# Mutations in a nanobody directed at a death-on-curing family protein

The target is a bacterial protein of the death-on-curing family. Its site is largely helical, with adjoining loops, and mixes hydrophobic side chains with polar and charged ones.

Target sequence: MRVVRFLSVEDVMAIHADTLQIEGGCSGMRDLGLLESAVMMPMQQFSGRYLHPDLASMAAAYLFHLVQNHSFIDGNKRVAAASMLVFLVSNGVEIPPEPEELEDKTLAVAAGRVGKAELTTWLRHALGDLGC

Starting nanobody (VHH): QVQLQESGGGLVQPGGSLRLSCAASGFTISTALMNWVRQAPGEGREWVSSILSLIDATYYADSVKGRFTIARDNVKNTLYLLMDSLKSDDTAVYYCARKKGYYPRTANNPASWGQGTQVTVSS

Predicted structure:
């Protein structure tokens, strides 16, 4: 049985810092509580079962909530996409979504055009049936 | 100001070993996705190995799996490739690269990379 590896707040902060050094932008946190909330969403459980029942739904939750919570001064879209990728690869995904398609979905989430359910459906298709 | 300097290449007999080093400056390698990539004369770049220390993960191309080991020293901010059981097909210039983004298993999208170090495997 496969145990899911989740990201910590510290992991996401490190991803954010790396992203800013490559791409530019102002460092800093707007709201640590909103960051903590976004990072905890993929691992939330009710009655011992994950609310996000597979890797795709957990990955979608990272991207969606990190975008929507806007916890950093800059780089919120980039860190959200990067965090989703790191989560997927840390759980054994060998062929993550293509970079351009991921960028398009991230922008659509930020603009309010794609919700979490639609994002999850897209990821399930992009990754095939990996299950968790 | 980001710099990567490879060293440790050379001429070696088949079955031999080499240890490549990549000294990094201008960033901390512990949070980056780092690659080794190689290029034989007249050929494209071939991904060899990746390390992402954030999640304690290493990745290897099938052609080197079991023979090469990627490692790093955070104090020296240095990436290593330990190459064992070298074959003539391993002859190439080896490059260390800092990746843009988090796609392991590919030579695509380097943010920066070094000048390379030549590895030649011949009898």
């Amino acid at each position: 049985m496969r145990v899911v590896r989740f990201l910590s707040v510290e992991d996401v902060m490190a991803i954010h810092a790396d992203t800013l050094q490559i791409e530019g932008g102002c460092s800093g946190m707007r709201d640590l509580g909103l960051l903590e909330s976004a990072v905890m969403m993929p691992m939330q459980q009710f009655s011992g079962r994950y609310l996000h029942p597979d890797l795709a739904s957990m990955a979608a939750a990272y991207l969606f909530h990190l975008v929507q919570n806007h916890s950093f001064i800059d780089g919120n879209k980039r860190v959200a996409a990067a965090s989703m990728l790191v989560f997927l690869v840390s759980n054994g995904v060998e062929i993550p979504p293509e970079p351009e398609e991921l960028e398009d979905k991230t922008l659509a989430v930020a603009a309010g055009r794609v919700g979490k359910a639609e994002l999850t459906t897209w990821l399930r298709h992009a990754l095939g049936d990996l299950g968790c | 100001q980001v710099q990567l300097q490879e060293s440790g290449g050379g001429l070696v007999q088949p079955g031999g070993s080499l240890r490549l080093s990549c000294a990094a400056s201008g960033f901390t390698i512990s949070t980056a996705l780092m690659n080794w990539v190689r290029q034989a004369p007249g050929e494209g770049r071939e991904w060899v190995s990746s390390i992402l220390s954030l999640i304690d993960a290493t990745y290897y191309a099938d052609s080197v799996k079991g023979r090469f080991t990627i490692a790093r020293d955070n104090v020296k901010n240095t990436l290593y490739l330990l190459m064992d059981s070298l074959k003539s097909d391993d002859t190439a210039v080896y490059y260390c690269a800092r990746k843009k983004g988090y796609y392991p298993r590919t030579a695509n999208n380097p943010a920066s990379w070094g000048q390379g170090t030549q590895v030649t495997v011949s009898s």

Residues are numbered sequentially along each chain, not by an antibody scheme. All structures and binding outcomes are computational predictions, not measurements. Each mutant is built on and compared with the baseline, the best design so far.

## 1. T31→N

Binder T31, in CDR1, only grazes target A14 and D18. With T31→N, the binder is expected to bind about as tightly, and the baseline stands. Asparagine sits more closely against both residues, without evident benefit.

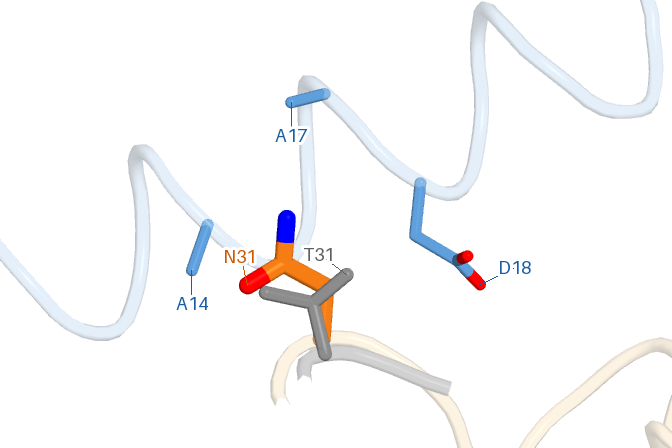
T31→N, with the old side chain gray, the new one orange, and target A14, A17 and D18 blue. These views use one predicted model apiece and draw its polar contacts as dashes; the text counts only contacts that most of the models share.

## 2. P104→I

Binder P104, in CDR3, rests against target V89. Carrying P104→I, the binder is predicted to be impaired relative to the baseline, so proline stays. Isoleucine still meets V89, suggesting that proline's constraint on the loop matters.

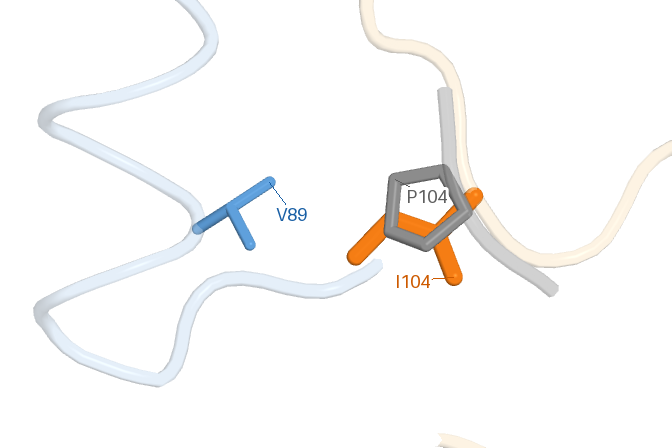
P104→I beside target V89.

## 3. R98→H + Y102→N

In CDR3, binder R98 forms a salt bridge with target D18, hydrogen-bonds to Q21 and touches I22. Binder Y102 lies against target I15, A82 and V86 and hydrogen-bonds to D18. The pair sharply lowers predicted affinity and is discarded. No reliable binding mode emerges; lost charge and lost hydrophobic bulk could both contribute.

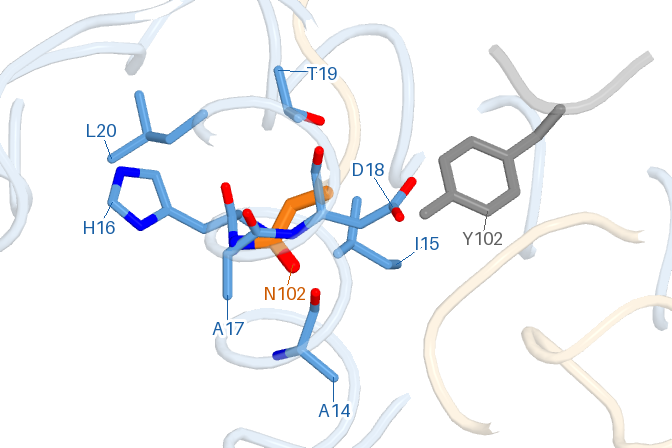
Y102→N superposed on the baseline, near target I15, D18 and T19.

## 4. T31→H

Binder T31 makes only marginal contact with target A14 and D18. With T31→H, the binder is expected to bind more tightly and becomes the baseline. Histidine settles against both residues. Since asparagine does too, the advantage may lie in the ring's broader surface.

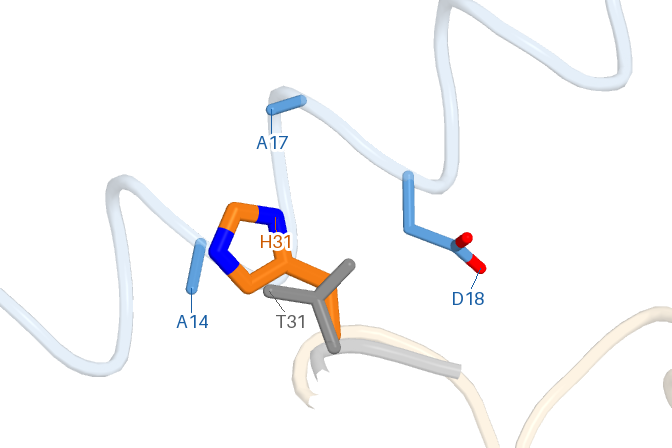
T31→H beside target A14, A17 and D18.

## 5. I55→V + R98→L

Binder I55, in CDR2, touches target S90, while binder R98 engages target D18, Q21 and I22. This mutant is severely impaired in modelled binding and is dropped. Valine contacts target R5 and S90. Leucine retains I22 but neither polar bond, and binder A111 loses contact with I22. The missing bonds are a plausible cause, although the mutations are not separated here.

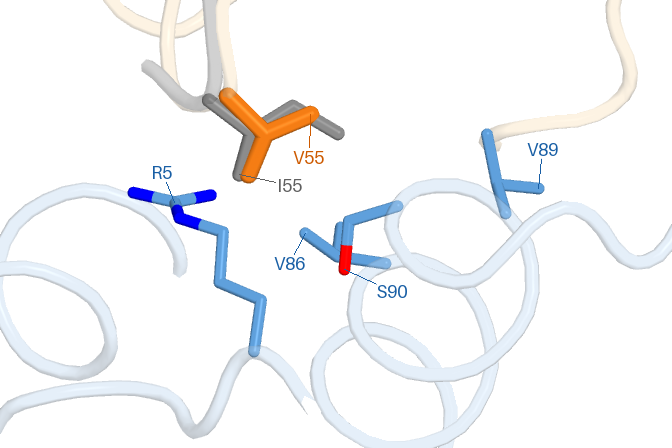
I55→V among target R5, V86, V89 and S90.

## 6. I55→E + K99→I

Binder I55 meets target S90, and binder K99, in CDR3, brushes target I22. Together the mutations greatly reduce computed affinity, and neither is kept. The binder's placement becomes uncertain. Adding an acid while removing a base may be unfavorable at a site with several acidic residues.

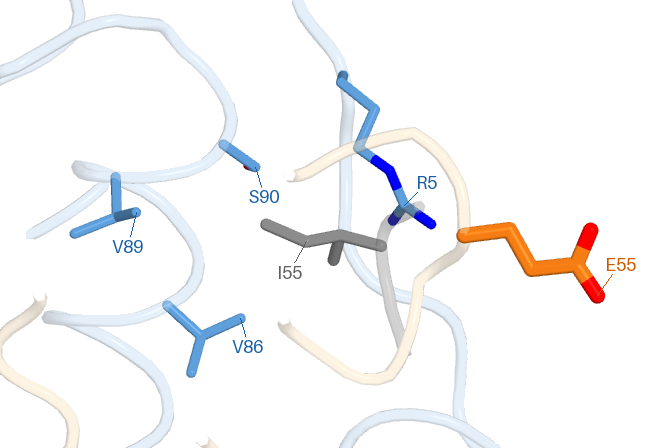
I55→E superposed on the baseline, near target R5 and S90.

## 7. Y102→V

Binder Y102 covers target I15, A82 and V86. With Y102→V, the binder is expected to bind far less tightly, so tyrosine stays. No dependable complex is obtained. Valine is hydrophobic but probably too short to span this patch.

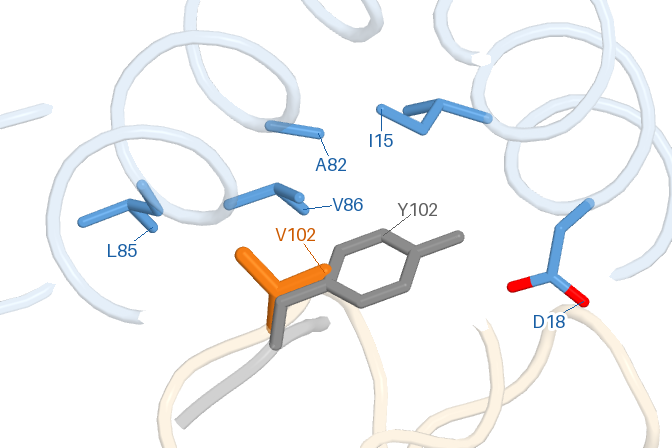
Y102→V facing target I15, A82 and V86.

## 8. Y103→H

Binder Y103, in CDR3, lies against target L85, P96, P97 and P99 and hydrogen-bonds to the P97 backbone. Carrying Y103→H, the binder is essentially unchanged in predicted binding, and the baseline stands. Histidine keeps L85, P99 and the hydrogen bond, while binder Y102 also reaches target L85. These contacts may suffice despite the smaller ring.

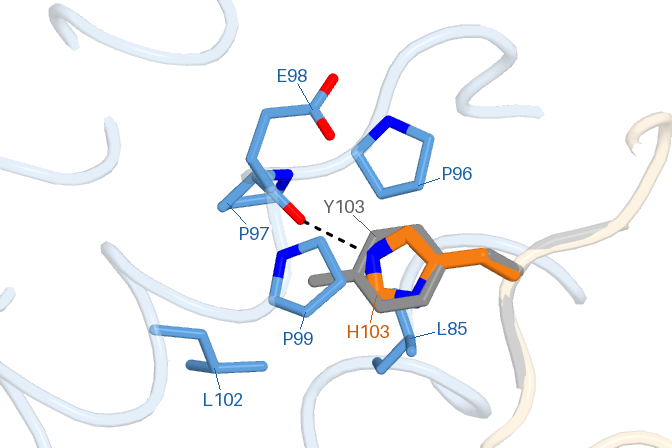
Y103→H beside target L85, P97 and P99.

## 9. Y103→F + R105→G

Binder Y103 bonds to target P97 in the proline-rich loop, and its CDR3 neighbor R105 contacts target E94. The combination lowers predicted affinity steeply and is rejected. Its contacts cannot be assigned reliably. Phenylalanine lacks the hydroxyl, while glycine removes a charge and adds flexibility; either could be responsible.

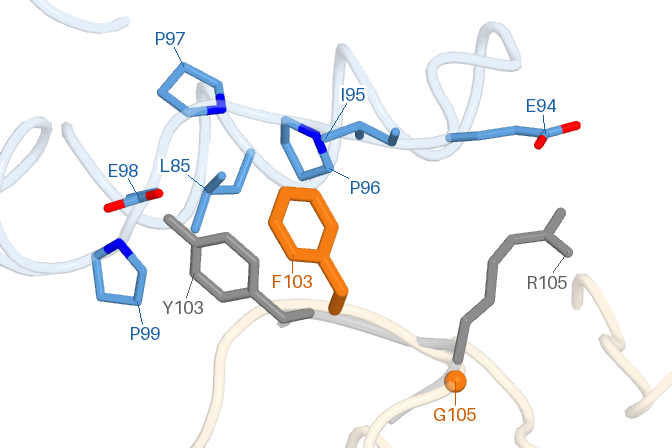
Y103→F + R105→G superposed on the baseline, near target L85, E94 and P97.

## 10. A32→E + Y103→I

Binder A32, in CDR1, lightly touches target D18; binder Y103 adjoins target L85 and the proline-rich loop. With both mutations, much weaker binding is expected, and neither is retained. No clear binding mode results. Glutamate might repel D18, and isoleucine offers no side-chain hydrogen bond.

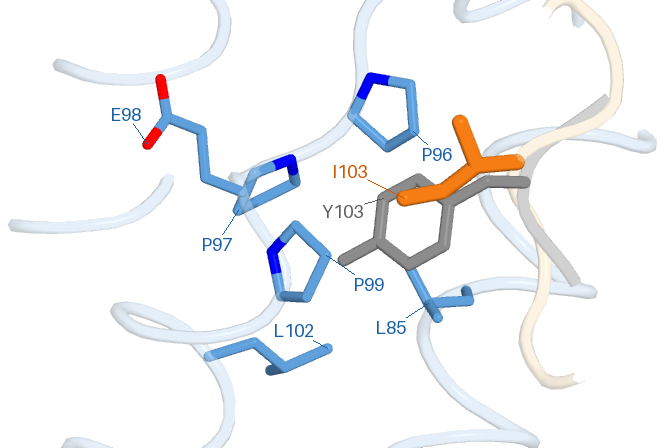
Y103→I superposed on the baseline, near target L85, P97 and P99.

## 11. K100→R + Y102→I

In the baseline's CDR3, K100 skims target I22 and E23, and Y102 covers target I15, A82 and V86. The double mutant is strongly impaired in predicted binding and is set aside. Its geometry is uncertain. Losing the ring may hurt, as with Y102→V, but a cost from arginine is not excluded.

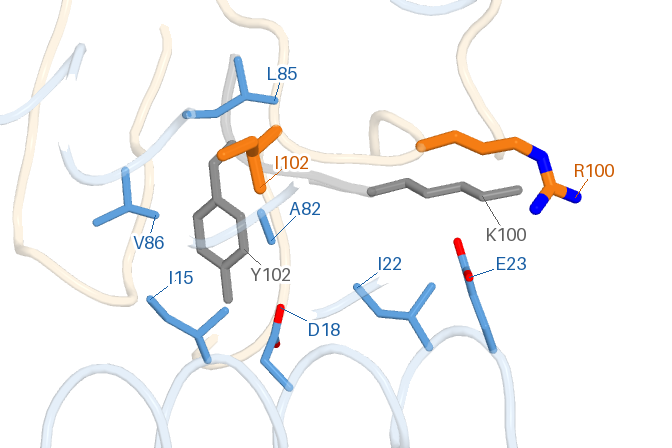
K100→R + Y102→I near target I15, I22, E23 and V86.

## 12. I55→V + A111→S

Binder I55 touches target S90, and binder A111, in CDR3, touches target I22. The pair leaves computed affinity about level and is not adopted. Both contacts persist, valine adds target R5 and V86, and binder L54 gains a backbone hydrogen bond to R5. These modest size changes appear to be tolerated together.

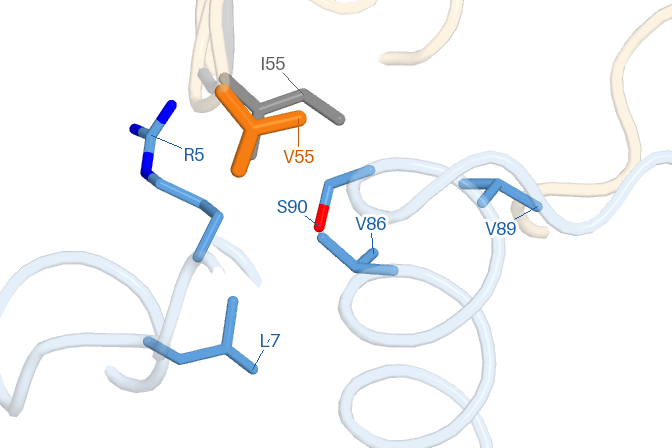
I55→V beside target R5, V86 and S90.

## 13. R98→Y + Y102→F

Binder R98 bonds to target D18 and Q21, while binder Y102 occupies the patch around target I15. With these mutations, the binder is expected to bind far more weakly, and the baseline stands. No trustworthy arrangement is found. Phenylalanine preserves a ring whereas tyrosine cannot preserve the salt bridge, but their separate effects are unknown.

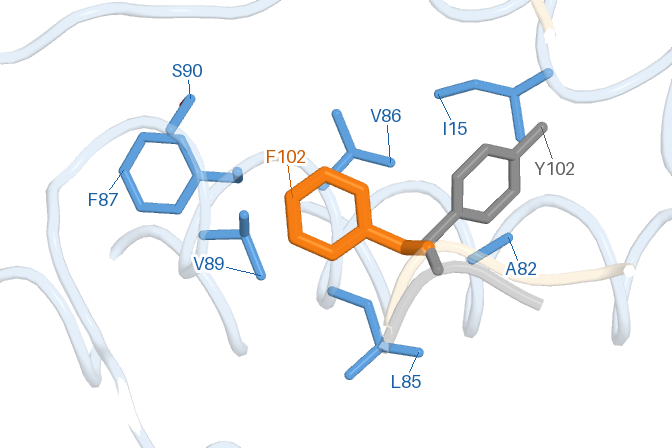
Y102→F superposed on the baseline, near target I15, A82 and V86.

## 14. R98→M

Binder R98 links target D18, Q21 and I22. Carrying R98→M alone, the binder is severely impaired in predicted binding, so arginine stays. The complex is poorly defined. Methionine is long but neutral, suggesting that arginine's charged, hydrogen-bonding tip is what this position needs.

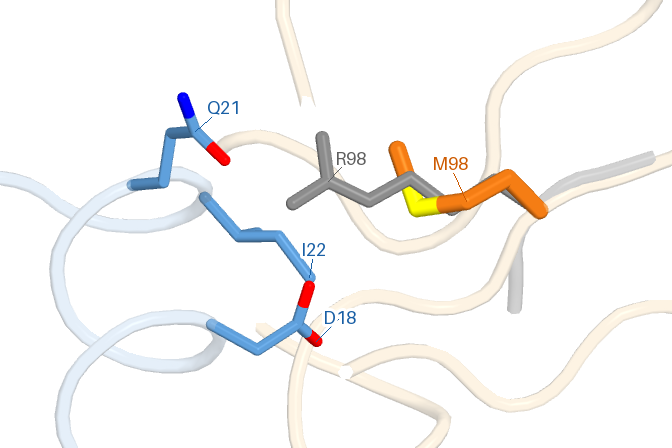
R98→M superposed on the baseline, near target D18, Q21 and I22.

## 15. F27→L + A111→I

Binder F27, in CDR1, grazes target D18 and Q21; binder A111 meets target I22. The pair lowers predicted affinity and is dropped. Leucine grazes only Q21, and isoleucine keeps I22. Binder K100 gains a salt bridge to target E23, but binder R98 loses its hydrogen bond to Q21. Either mutation might disturb the arginine's surroundings.

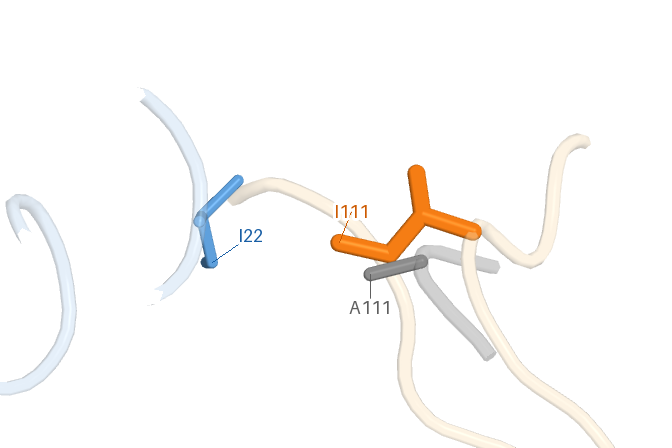
A111→I beside target I22.

## 16. L54→M + Y102→V

Binder L54, in CDR2, contacts target D11 and I15; binder Y102 spans target I15, A82 and V86. With both replaced, much weaker binding is expected, and the mutant is discarded. It has no well-defined placement. Y102→V alone could account for the loss, leaving methionine's effect unknown.

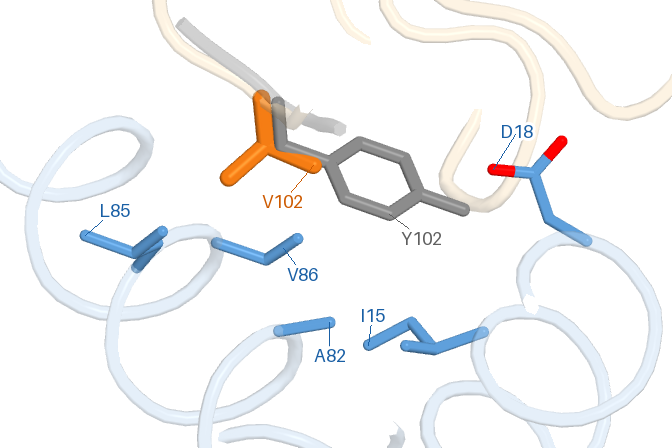
Y102→V among target I15, D18, A82, L85 and V86.

## 17. I55→V + Y103→R

Binder I55 touches target S90, and binder Y103 lies against target L85, P96, P97 and P99. Carrying both mutations, the binder is improved in predicted binding and becomes the baseline. Valine keeps S90 and makes a backbone hydrogen bond to target R5. Arginine retains L85, P99 and the hydrogen bond to the P97 backbone. Binder G26 loses its backbone bond to target Q21, and binder H31 its contact with target D18. This exchange does not clearly explain the gain. Added positive charge may suit the acidic surroundings, but neither mutation is tested alone.

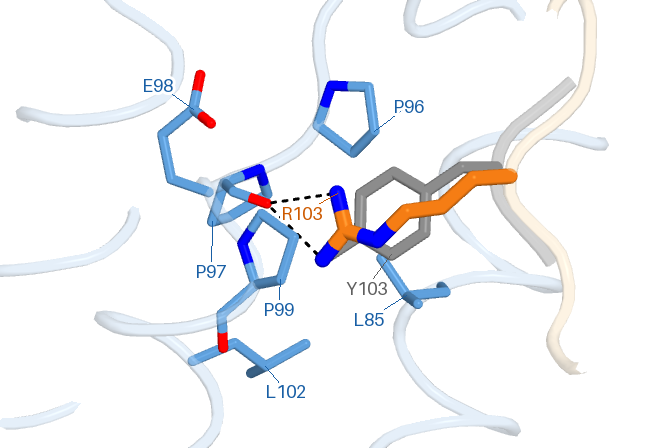
Y103→R beside target L85, P97, E98 and P99.

## Final design and target preferences

The best design carries T31→H + I55→V + Y103→R. It is predicted to bind more tightly than the starting nanobody, with a confidently modelled interface.

Final sequence: QVQLQESGGGLVQPGGSLRLSCAASGFTISHALMNWVRQAPGEGREWVSSILSLVDATYYADSVKGRFTIARDNVKNTLYLLMDSLKSDDTAVYYCARKKGYRPRTANNPASWGQGTQVTVSS

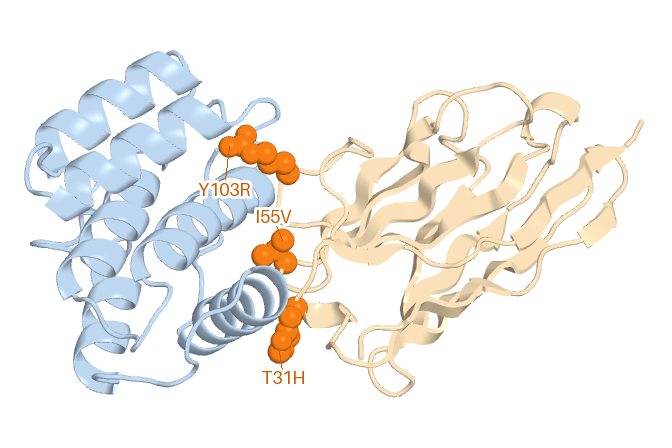
The final complex, with the target pale blue, the binder pale orange and the mutated side chains as orange spheres.

The predictions favor an interface carried by binder CDR3: arginine at 98 against target D18, Q21 and I22, tyrosine at 102 across target I15, A82 and V86, and proline at 104 against target V89. Binder position 103 accepts side chains that both contact target L85 and P99 and hydrogen-bond to the P97 backbone: tyrosine, histidine or, alongside binder V55, arginine. Outside CDR3, histidine is favored at binder position 31, beside target A14, and the best design keeps aliphatic residues at CDR2 positions 52, 54 and 55.

The predictions argue against neutral replacements for binder R98, smaller nonaromatic residues at 102 and isoleucine at 104. Acidic residues at binder positions 32 and 55 and glycine at 105 also warrant caution, although that evidence comes only from double mutants.